A lone phenylalanine stands out among the leucines, methionine and polar residues of a helical site on the basal-body rod modification protein FlgD from a Planctomycetaceae bacterium.

Target sequence: MEVNAAGTTGVSPTPDALANGLNKLTSEDFLKLLITQLQNQDPTEPMGNDELLSQISMLRDLQSNIELSDTLKAMSDSFAANLLSQQLSAAASLIGKLVTGKTENDDVITGVVDRAFLENGKVYVGIGDRRIELSKITSVEVQKAA

Starting minibinder, 76 residues: DEEDEYLAVAFGKLKEAYELFQERASPETFREFNRKFSKVVDKLDESPDPDNLEIWLKAVREMEEILEEYEVSPDE

A model of the two together, with the target as the first chain:
Amino acid sequence: MEVNAAGTTGVSPTPDALANGLNKLTSEDFLKLLITQLQNQDPTEPMGNDELLSQISMLRDLQSNIELSDTLKAMSDSFAANLLSQQLSAAASLIGKLVTGKTENDDVITGVVDRAFLENGKVYVGIGDRRIELSKITSVEVQKAA
Amino acid sequence: DEEDEYLAVAFGKLKEAYELFQERASPETFREFNRKFSKVVDKLDESPDPDNLEIWLKAVREMEEILEEYEVSPDE
Repeated sequence: MEVNAAGTTGVSPTPDALANGLNKLTSEDFLKLLITQLQNQDPTEPMGNDELLSQISMLRDLQSNIELSDTLKAMSDSFAANLLSQQLSAAASLIGKLVTGKTENDDVITGVVDRAFLENGKVYVGIGDRRIELSKITSVEVQKAA
Repeated sequence: DEEDEYLAVAFGKLKEAYELFQERASPETFREFNRKFSKVVDKLDESPDPDNLEIWLKAVREMEEILEEYEVSPDE
């Protein structure tokens, strides 16, 4: 029997490989694994309902932990996206206004905003060939030339 | 704006702390912790609210308190 064929006869997963497999389980795969483990119980010794429910609860807790981690990430990502959207709207409202702020080189510049844009997760206003990160703006004035 | 930045960072840190504790804690301790953590997250799904931001800020504080509870255990 060759180990290469299926790994069912001579190859046990490493602890790391098993952990990775569990982290990738879908709900369907989780239920199949649970049912298979229950079917491997001794059929001549009936398992009590309390023992079965306890085993199911432990396996559901593992799946819930994976979903909770993904939920926390989704919440973080959602607030980050909302923040960037709000910042881009704020920067866009500055188009046509006179702003003062620091560039990335700490140079203080003043000028009329001609664009707003997002780059590398940060929101900027553009003034000609230069830019100011929105968070580095120190003053905003309405400037009408004509 | 300031609160959205805080919440984005806070939930990211909560995810990291959750995963670290899952890796380090005994299975029994993590199950109790996870039940408390899950209960807070479940409250966030109950209904939309025009004051949603305050509900999210309260949830972050409650989850931070749960983390502190388990950091002050005898293994601290």

All structures and effects on binding are computed estimates, not measurements. Each mutant is compared with the template, the best design so far, and every change is made in the binder.

The first mutant combines p.Lys15Ala and p.Tyr18Phe in helix 1. Lys15 lies against target Leu72 and Lys73, while Tyr18 hydrogen-bonds to target Asn65 and touches Leu68, Ser69 and Leu72. The changes decrease predicted affinity. No reliable pose emerges, but losing the tyrosine hydroxyl may contribute.

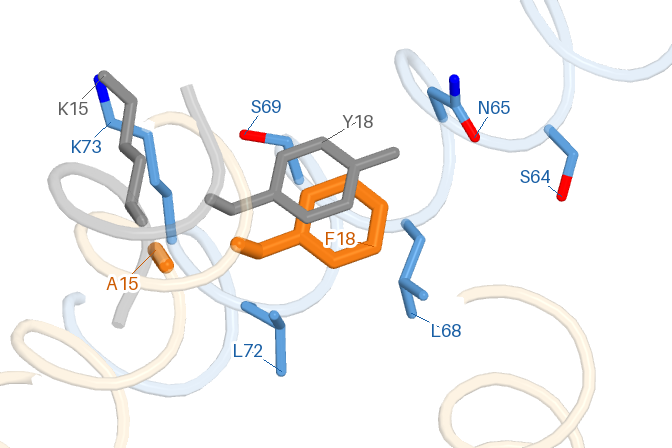
Changes p.Tyr18Phe and p.Lys15Ala near target Asn65, Leu72 and Lys73, with old side chains gray, new ones orange and target residues blue. Each close-up shows one of several predicted models, with close polar atoms joined by dashes; the text counts only contacts that most of the models share.

Next, p.Tyr18Phe accompanies p.Val41Leu and p.Trp56Ser. Val41 in helix 2 meets target Leu68, and Trp56 in helix 3 covers target Met75 and Phe79. This mutant is predicted to be looser than the template. Its placement is uncertain, and the three effects cannot be separated.

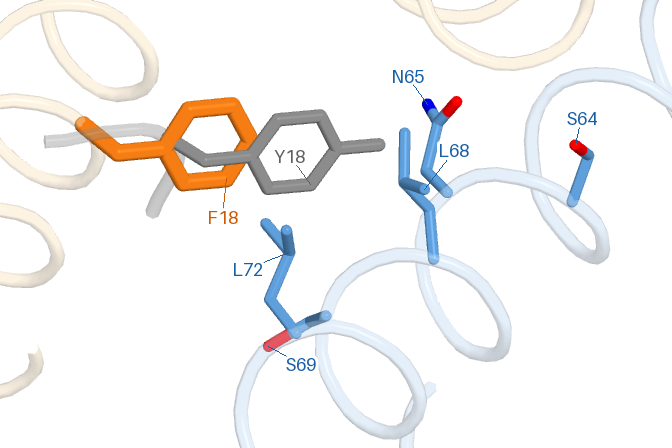
Change p.Tyr18Phe, overlaid on the earlier pose, near target Asn65 and Leu68.

Changes p.Ser38Pro and p.Met63Leu replace a helix 2 serine that grazes target Ser64 and Leu68 and a helix 3 methionine touching target Leu72. The template remains by far the better predicted binder. The mutant has no dependable pose, possibly because proline, lacking a backbone amide hydrogen, disrupts helix 2.

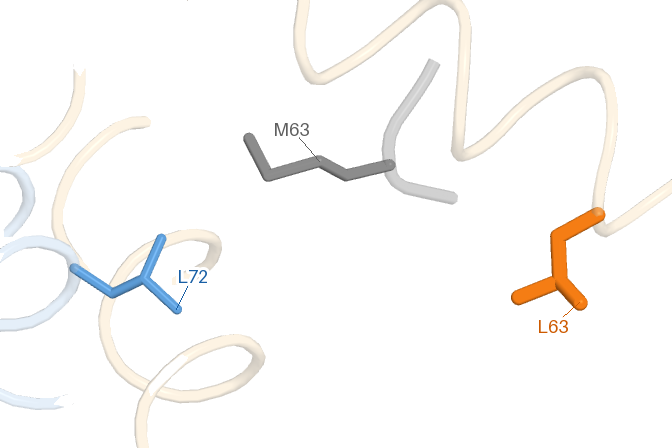
Change p.Met63Leu, overlaid on the earlier pose, beside target Leu72.

Another mutant carries p.Gly12Asp, p.Gln22Thr and p.Asn34Thr. Gly12 and Gln22 brush target Ser76 and Asn65, respectively, and Asn34 hydrogen-bonds to Asn65. The combination is strongly affinity-reducing in the prediction. Its geometry is unresolved, but threonine may fall short of Asn65, and aspartate may crowd Ser76.

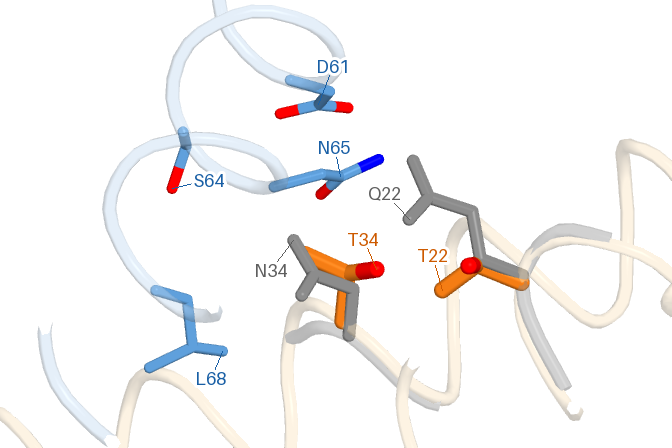
Changes p.Asn34Thr and p.Gln22Thr, overlaid on the earlier pose, around target Asp61 and Asn65.

With p.Asp4Leu and p.Ser38Thr, the binder gives up an aspartate hydrogen-bonded to target Asn82 and Gln86, and the serine near target Leu68. Predicted binding improves, and this mutant becomes the template. Leu4 rests against target Phe79, Asn82, Leu83 and Gln86, while Thr38 only skims Leu68. Covering nonpolar surface plausibly outweighs the lost hydrogen bonds, although neither change is tested alone.

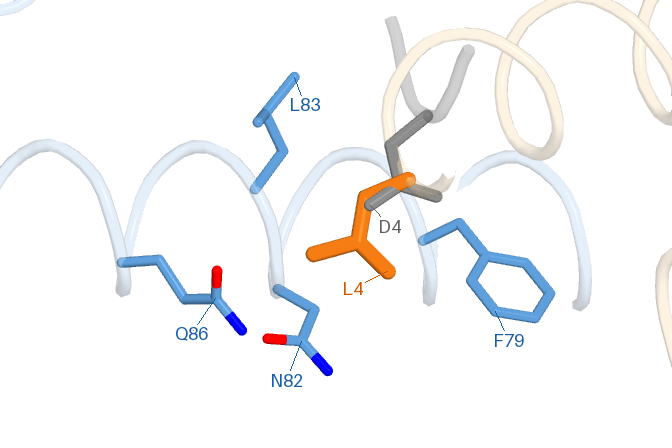
Change p.Asp4Leu among target Phe79, Asn82, Leu83 and Gln86.

Changes p.Leu7Met, p.Gly12Ala and p.Val41Ala alter residues against target Phe79, near Ser76 and against Leu68, respectively. The modelled interface binds worse. No pose is trustworthy, though a smaller residue 41 and a more flexible residue 7 could both loosen the packing.

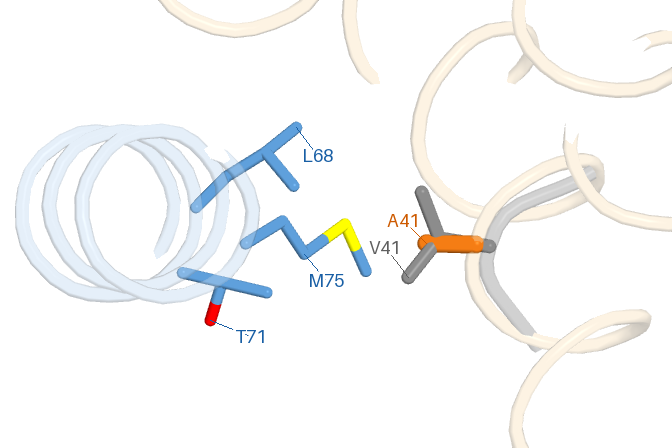
Change p.Val41Ala near target Leu68, Thr71 and Met75.

Change p.Tyr18Phe, at the hydrogen bond to target Asn65, is now paired with p.Asp51Gly, in a loop with no persistent target contact. Together they decrease predicted affinity. Phe18 keeps target Leu68, Ser69 and Leu72 but loses Asn65. This points to the hydroxyl, although glycine could also loosen the loop.

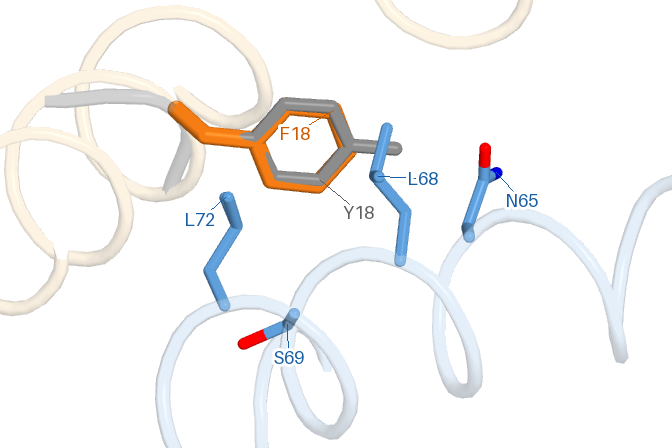
Change p.Tyr18Phe, with the old binder overlaid on the new pose, near target Asn65 and Leu72.

The same p.Tyr18Phe change joins p.Thr29Asp, at a helix 2 position with no lasting target contact. The pair is predicted to be much looser than the template. No convincing pose explains the size of the loss, though aspartate generally suits a helix interior poorly.

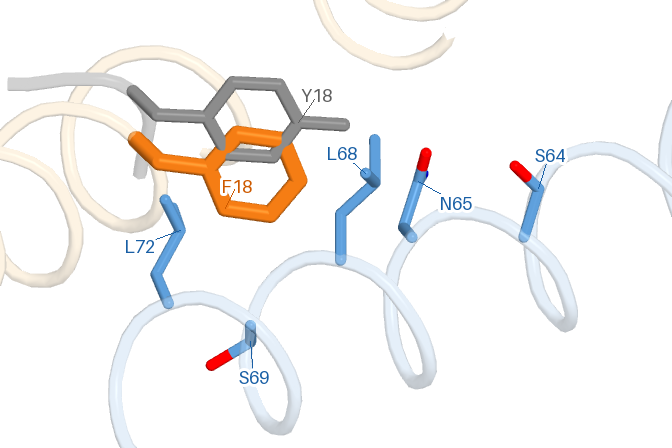
Change p.Tyr18Phe facing target Asn65, Leu68 and Ser69.

Changes p.Phe30Tyr and p.Val41Arg affect helix 2 residues touching target Asn65 and Leu68, respectively. The template is expected to remain much the better binder. The mutant cannot be placed reliably, but a long, charged arginine seems ill suited to the nonpolar surface around Leu68.

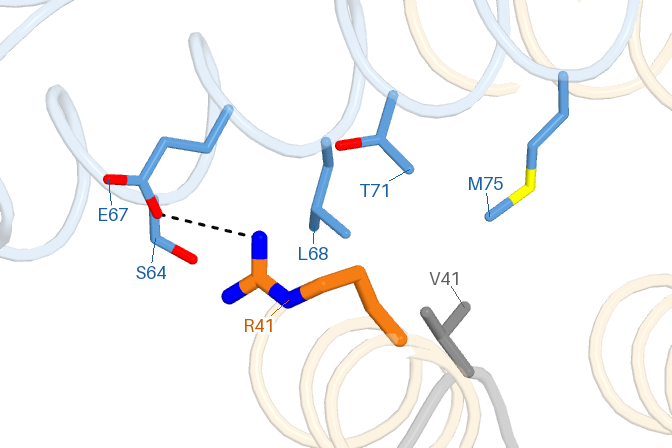
Change p.Val41Arg near target Glu67, Leu68 and Met75.

The p.Lys15Ala and p.Tyr18Phe pair returns on the current template, where Lys15 meets target Leu72 and Lys73 and Tyr18 bonds to target Asn65. The pair is again computed to be affinity-reducing. Ala15 retains both neighbors, whereas Phe18 touches Asn65 without a hydrogen bond and loses Leu72. The missing hydroxyl is again a likely contributor.

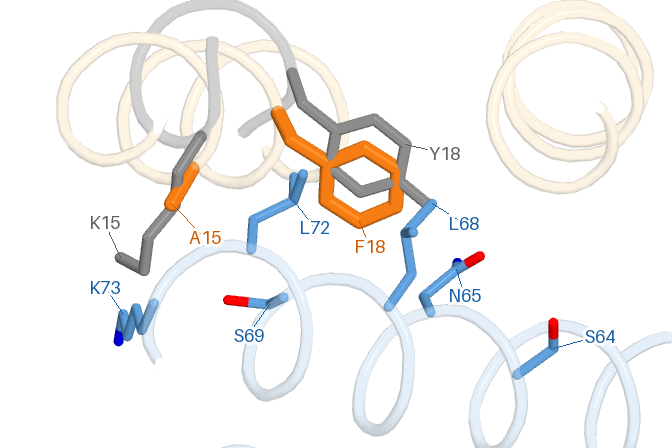
Changes p.Tyr18Phe and p.Lys15Ala along target Asn65, Leu72 and Lys73.

A further mutant combines p.Ala8Arg, p.Phe11Leu and p.Phe30His. Ala8 makes a backbone hydrogen bond to target Ser76 and nestles against Phe79 and Ala80. Phe11 spans target Leu72, Met75, Ser76 and Phe79, and Phe30 touches target Asn65. Predicted binding weakens sharply, with no settled pose. Arginine may not fit the close approach at position 8, and leucine may underfill position 11.

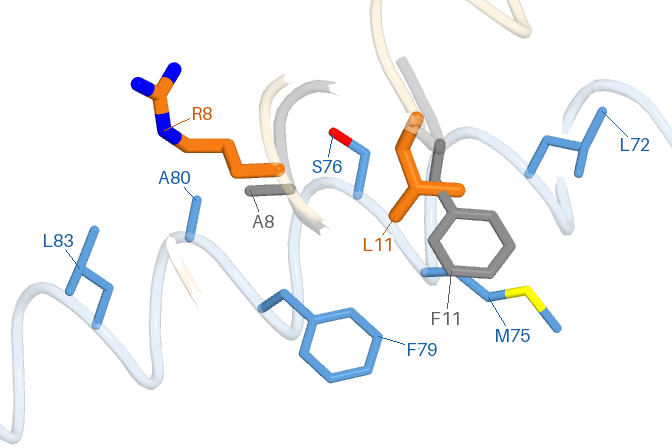
Changes p.Phe11Leu and p.Ala8Arg, overlaid on the earlier pose, near target Met75, Ser76 and Phe79.

Changes p.Leu4Ile and p.Glu19Leu replace the leucine against target Phe79 and Leu83 and a glutamate hydrogen-bonded to target Ser69. The resulting interface is predicted to bind worse. Its arrangement is uncertain, but Leu19 cannot form that side-chain bond, and isoleucine's earlier branching may fit less well.

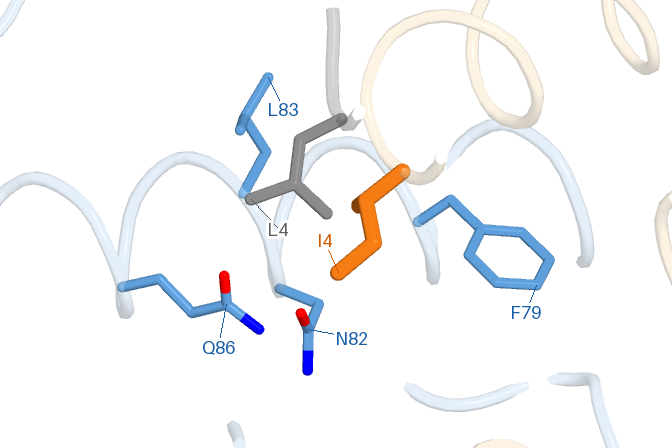
Change p.Leu4Ile beside target Phe79, Leu83 and Gln86.

In the p.Glu19Ser and p.Phe37Asn mutant, the positions altered are the partner of target Ser69 and a helix 2 ring against target Leu68. The changes greatly decrease predicted affinity and leave no credible pose. Serine may be too short, while asparagine puts a polar group into hydrophobic packing.

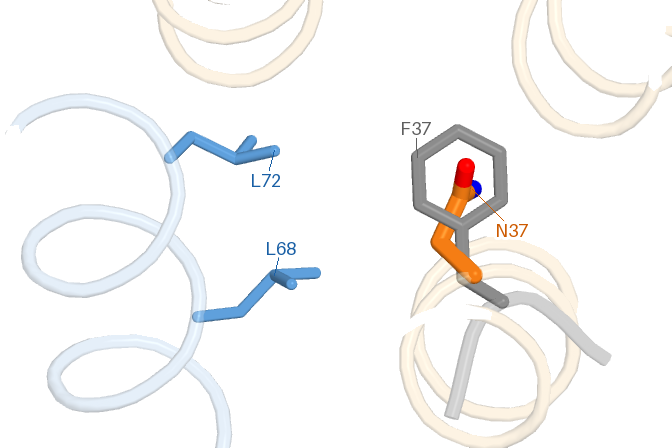
Change p.Phe37Asn opposite target Leu68 and Leu72.

Changes p.Asp1Asn and p.Leu7Phe involve the N-terminal residue, which grazes target Leu83 and Gln86, and the leucine on target Phe79. This mutant is expected to be far looser than the template. Without a firm pose, crowding of Phe79 by the larger ring is only a possibility.

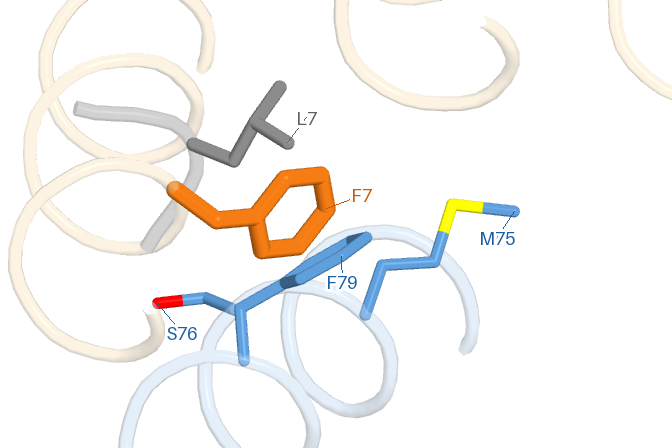
Change p.Leu7Phe, overlaid on the earlier pose, near target Met75 and Phe79.

Changes p.Glu2Asp and p.Phe30Val shorten a helix 1 residue with no steady target contact and remove the ring against target Asn65. The mutant outperforms the template in predicted binding and replaces it. Asp2 also lacks steady contact, and Val30 only brushes Asn65. Binder Val41 shifts from target Leu68 to Met75, and binder Tyr18 loses target Leu72. These contacts do not clearly explain the gain.

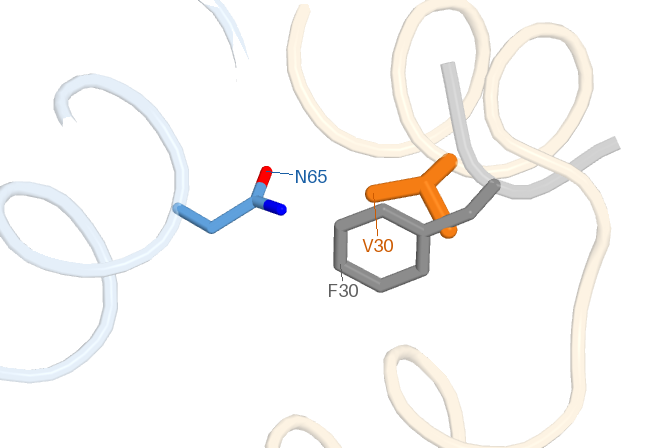
Change p.Phe30Val beside target Asn65.

Changes p.Asp1Ser and p.Glu5Leu remove two acidic side chains, one skimming target Leu83 and Gln86, the other lying on Leu83. The pair is predicted to be affinity-enhancing and is carried forward. Ser1 forms a backbone hydrogen bond to Gln86, and Leu5 keeps the Leu83 contact. Leucine is probably the better chemical match there, though either change may contribute.

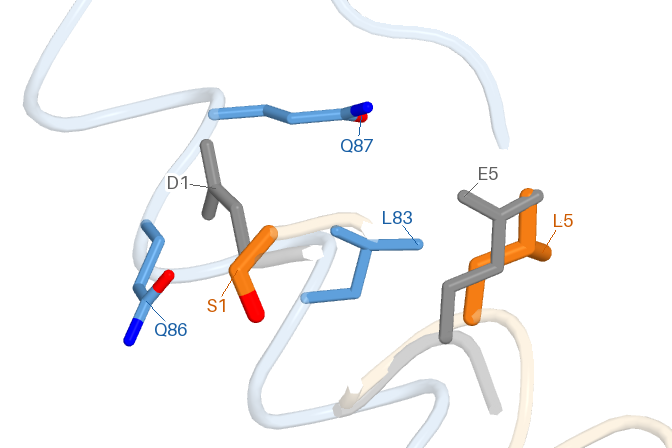
Changes p.Asp1Ser and p.Glu5Leu near target Leu83, Gln86 and Gln87.

Changes p.Glu19Asp, p.Trp56Ser and p.Pro74Ile alter the partner of target Ser69, the tryptophan over target Met75 and Phe79, and a helix 3 proline with no stable target contact. Predicted binding improves, and all three are retained. Asp19 preserves the Ser69 hydrogen bond, and binder Lys15 adds another. Ser56 touches only Phe79, and Ile74 makes no steady contact. The added bond may help, but p.Trp56Ser also appears in a weaker mutant, so its own effect is unresolved.

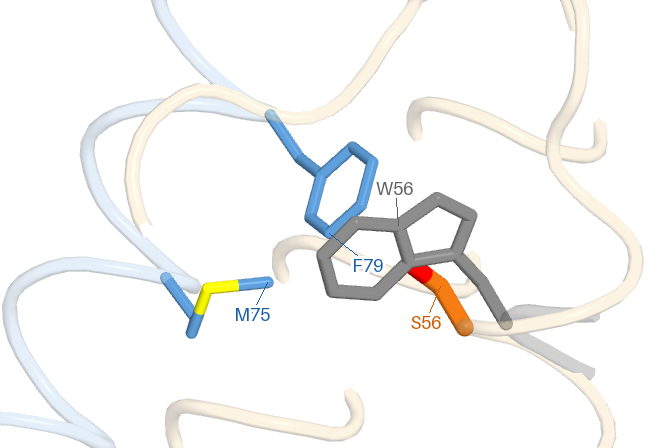
Change p.Trp56Ser near target Met75 and Phe79.

This mutant is the best design overall, with a confidently modelled interface and far stronger predicted binding than the starting design.

Final sequence: SDELLYLAVAFGKLKEAYDLFQERASPETVREFNRKFTKVVDKLDESPDPDNLEISLKAVREMEEILEEYEVSIDE

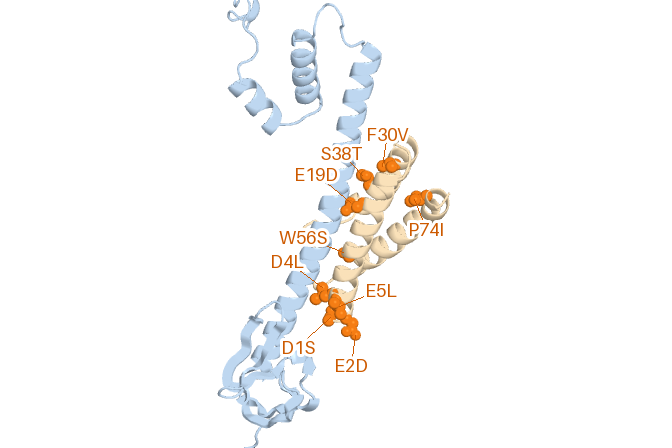
The final complex, with the target pale blue, the binder pale orange and side chains that differ from the start as orange spheres.

The predictions favor a binder that covers the target's hydrophobic stripe and hydrogen-bonds to the polar residues alongside it. Around target Phe79 and Leu83, they favor leucines at binder positions 4, 5 and 7 and a small alanine at 8. Binder Phe11, Phe37 and Met63 supply nonpolar cover for target Leu72, with Phe11 also reaching Met75 and Phe79. Target Asn65 pairs with the hydroxyl of binder Tyr18 and the amides of Gln22 and Asn34. Target Ser69 pairs with binder Lys15 and a carboxylate at 19, and target Asp61 forms a salt bridge with binder Arg31. Large rings at binder positions 30 and 56 appear dispensable.

Because every mutant combines changes, the cautions are inferences. The predictions disfavor removing the Tyr18 hydroxyl or the carboxylate at 19, adding bulk at 7, 8 or 12, shrinking Phe11 or Phe37, replacing Val41, and placing proline within helix 2.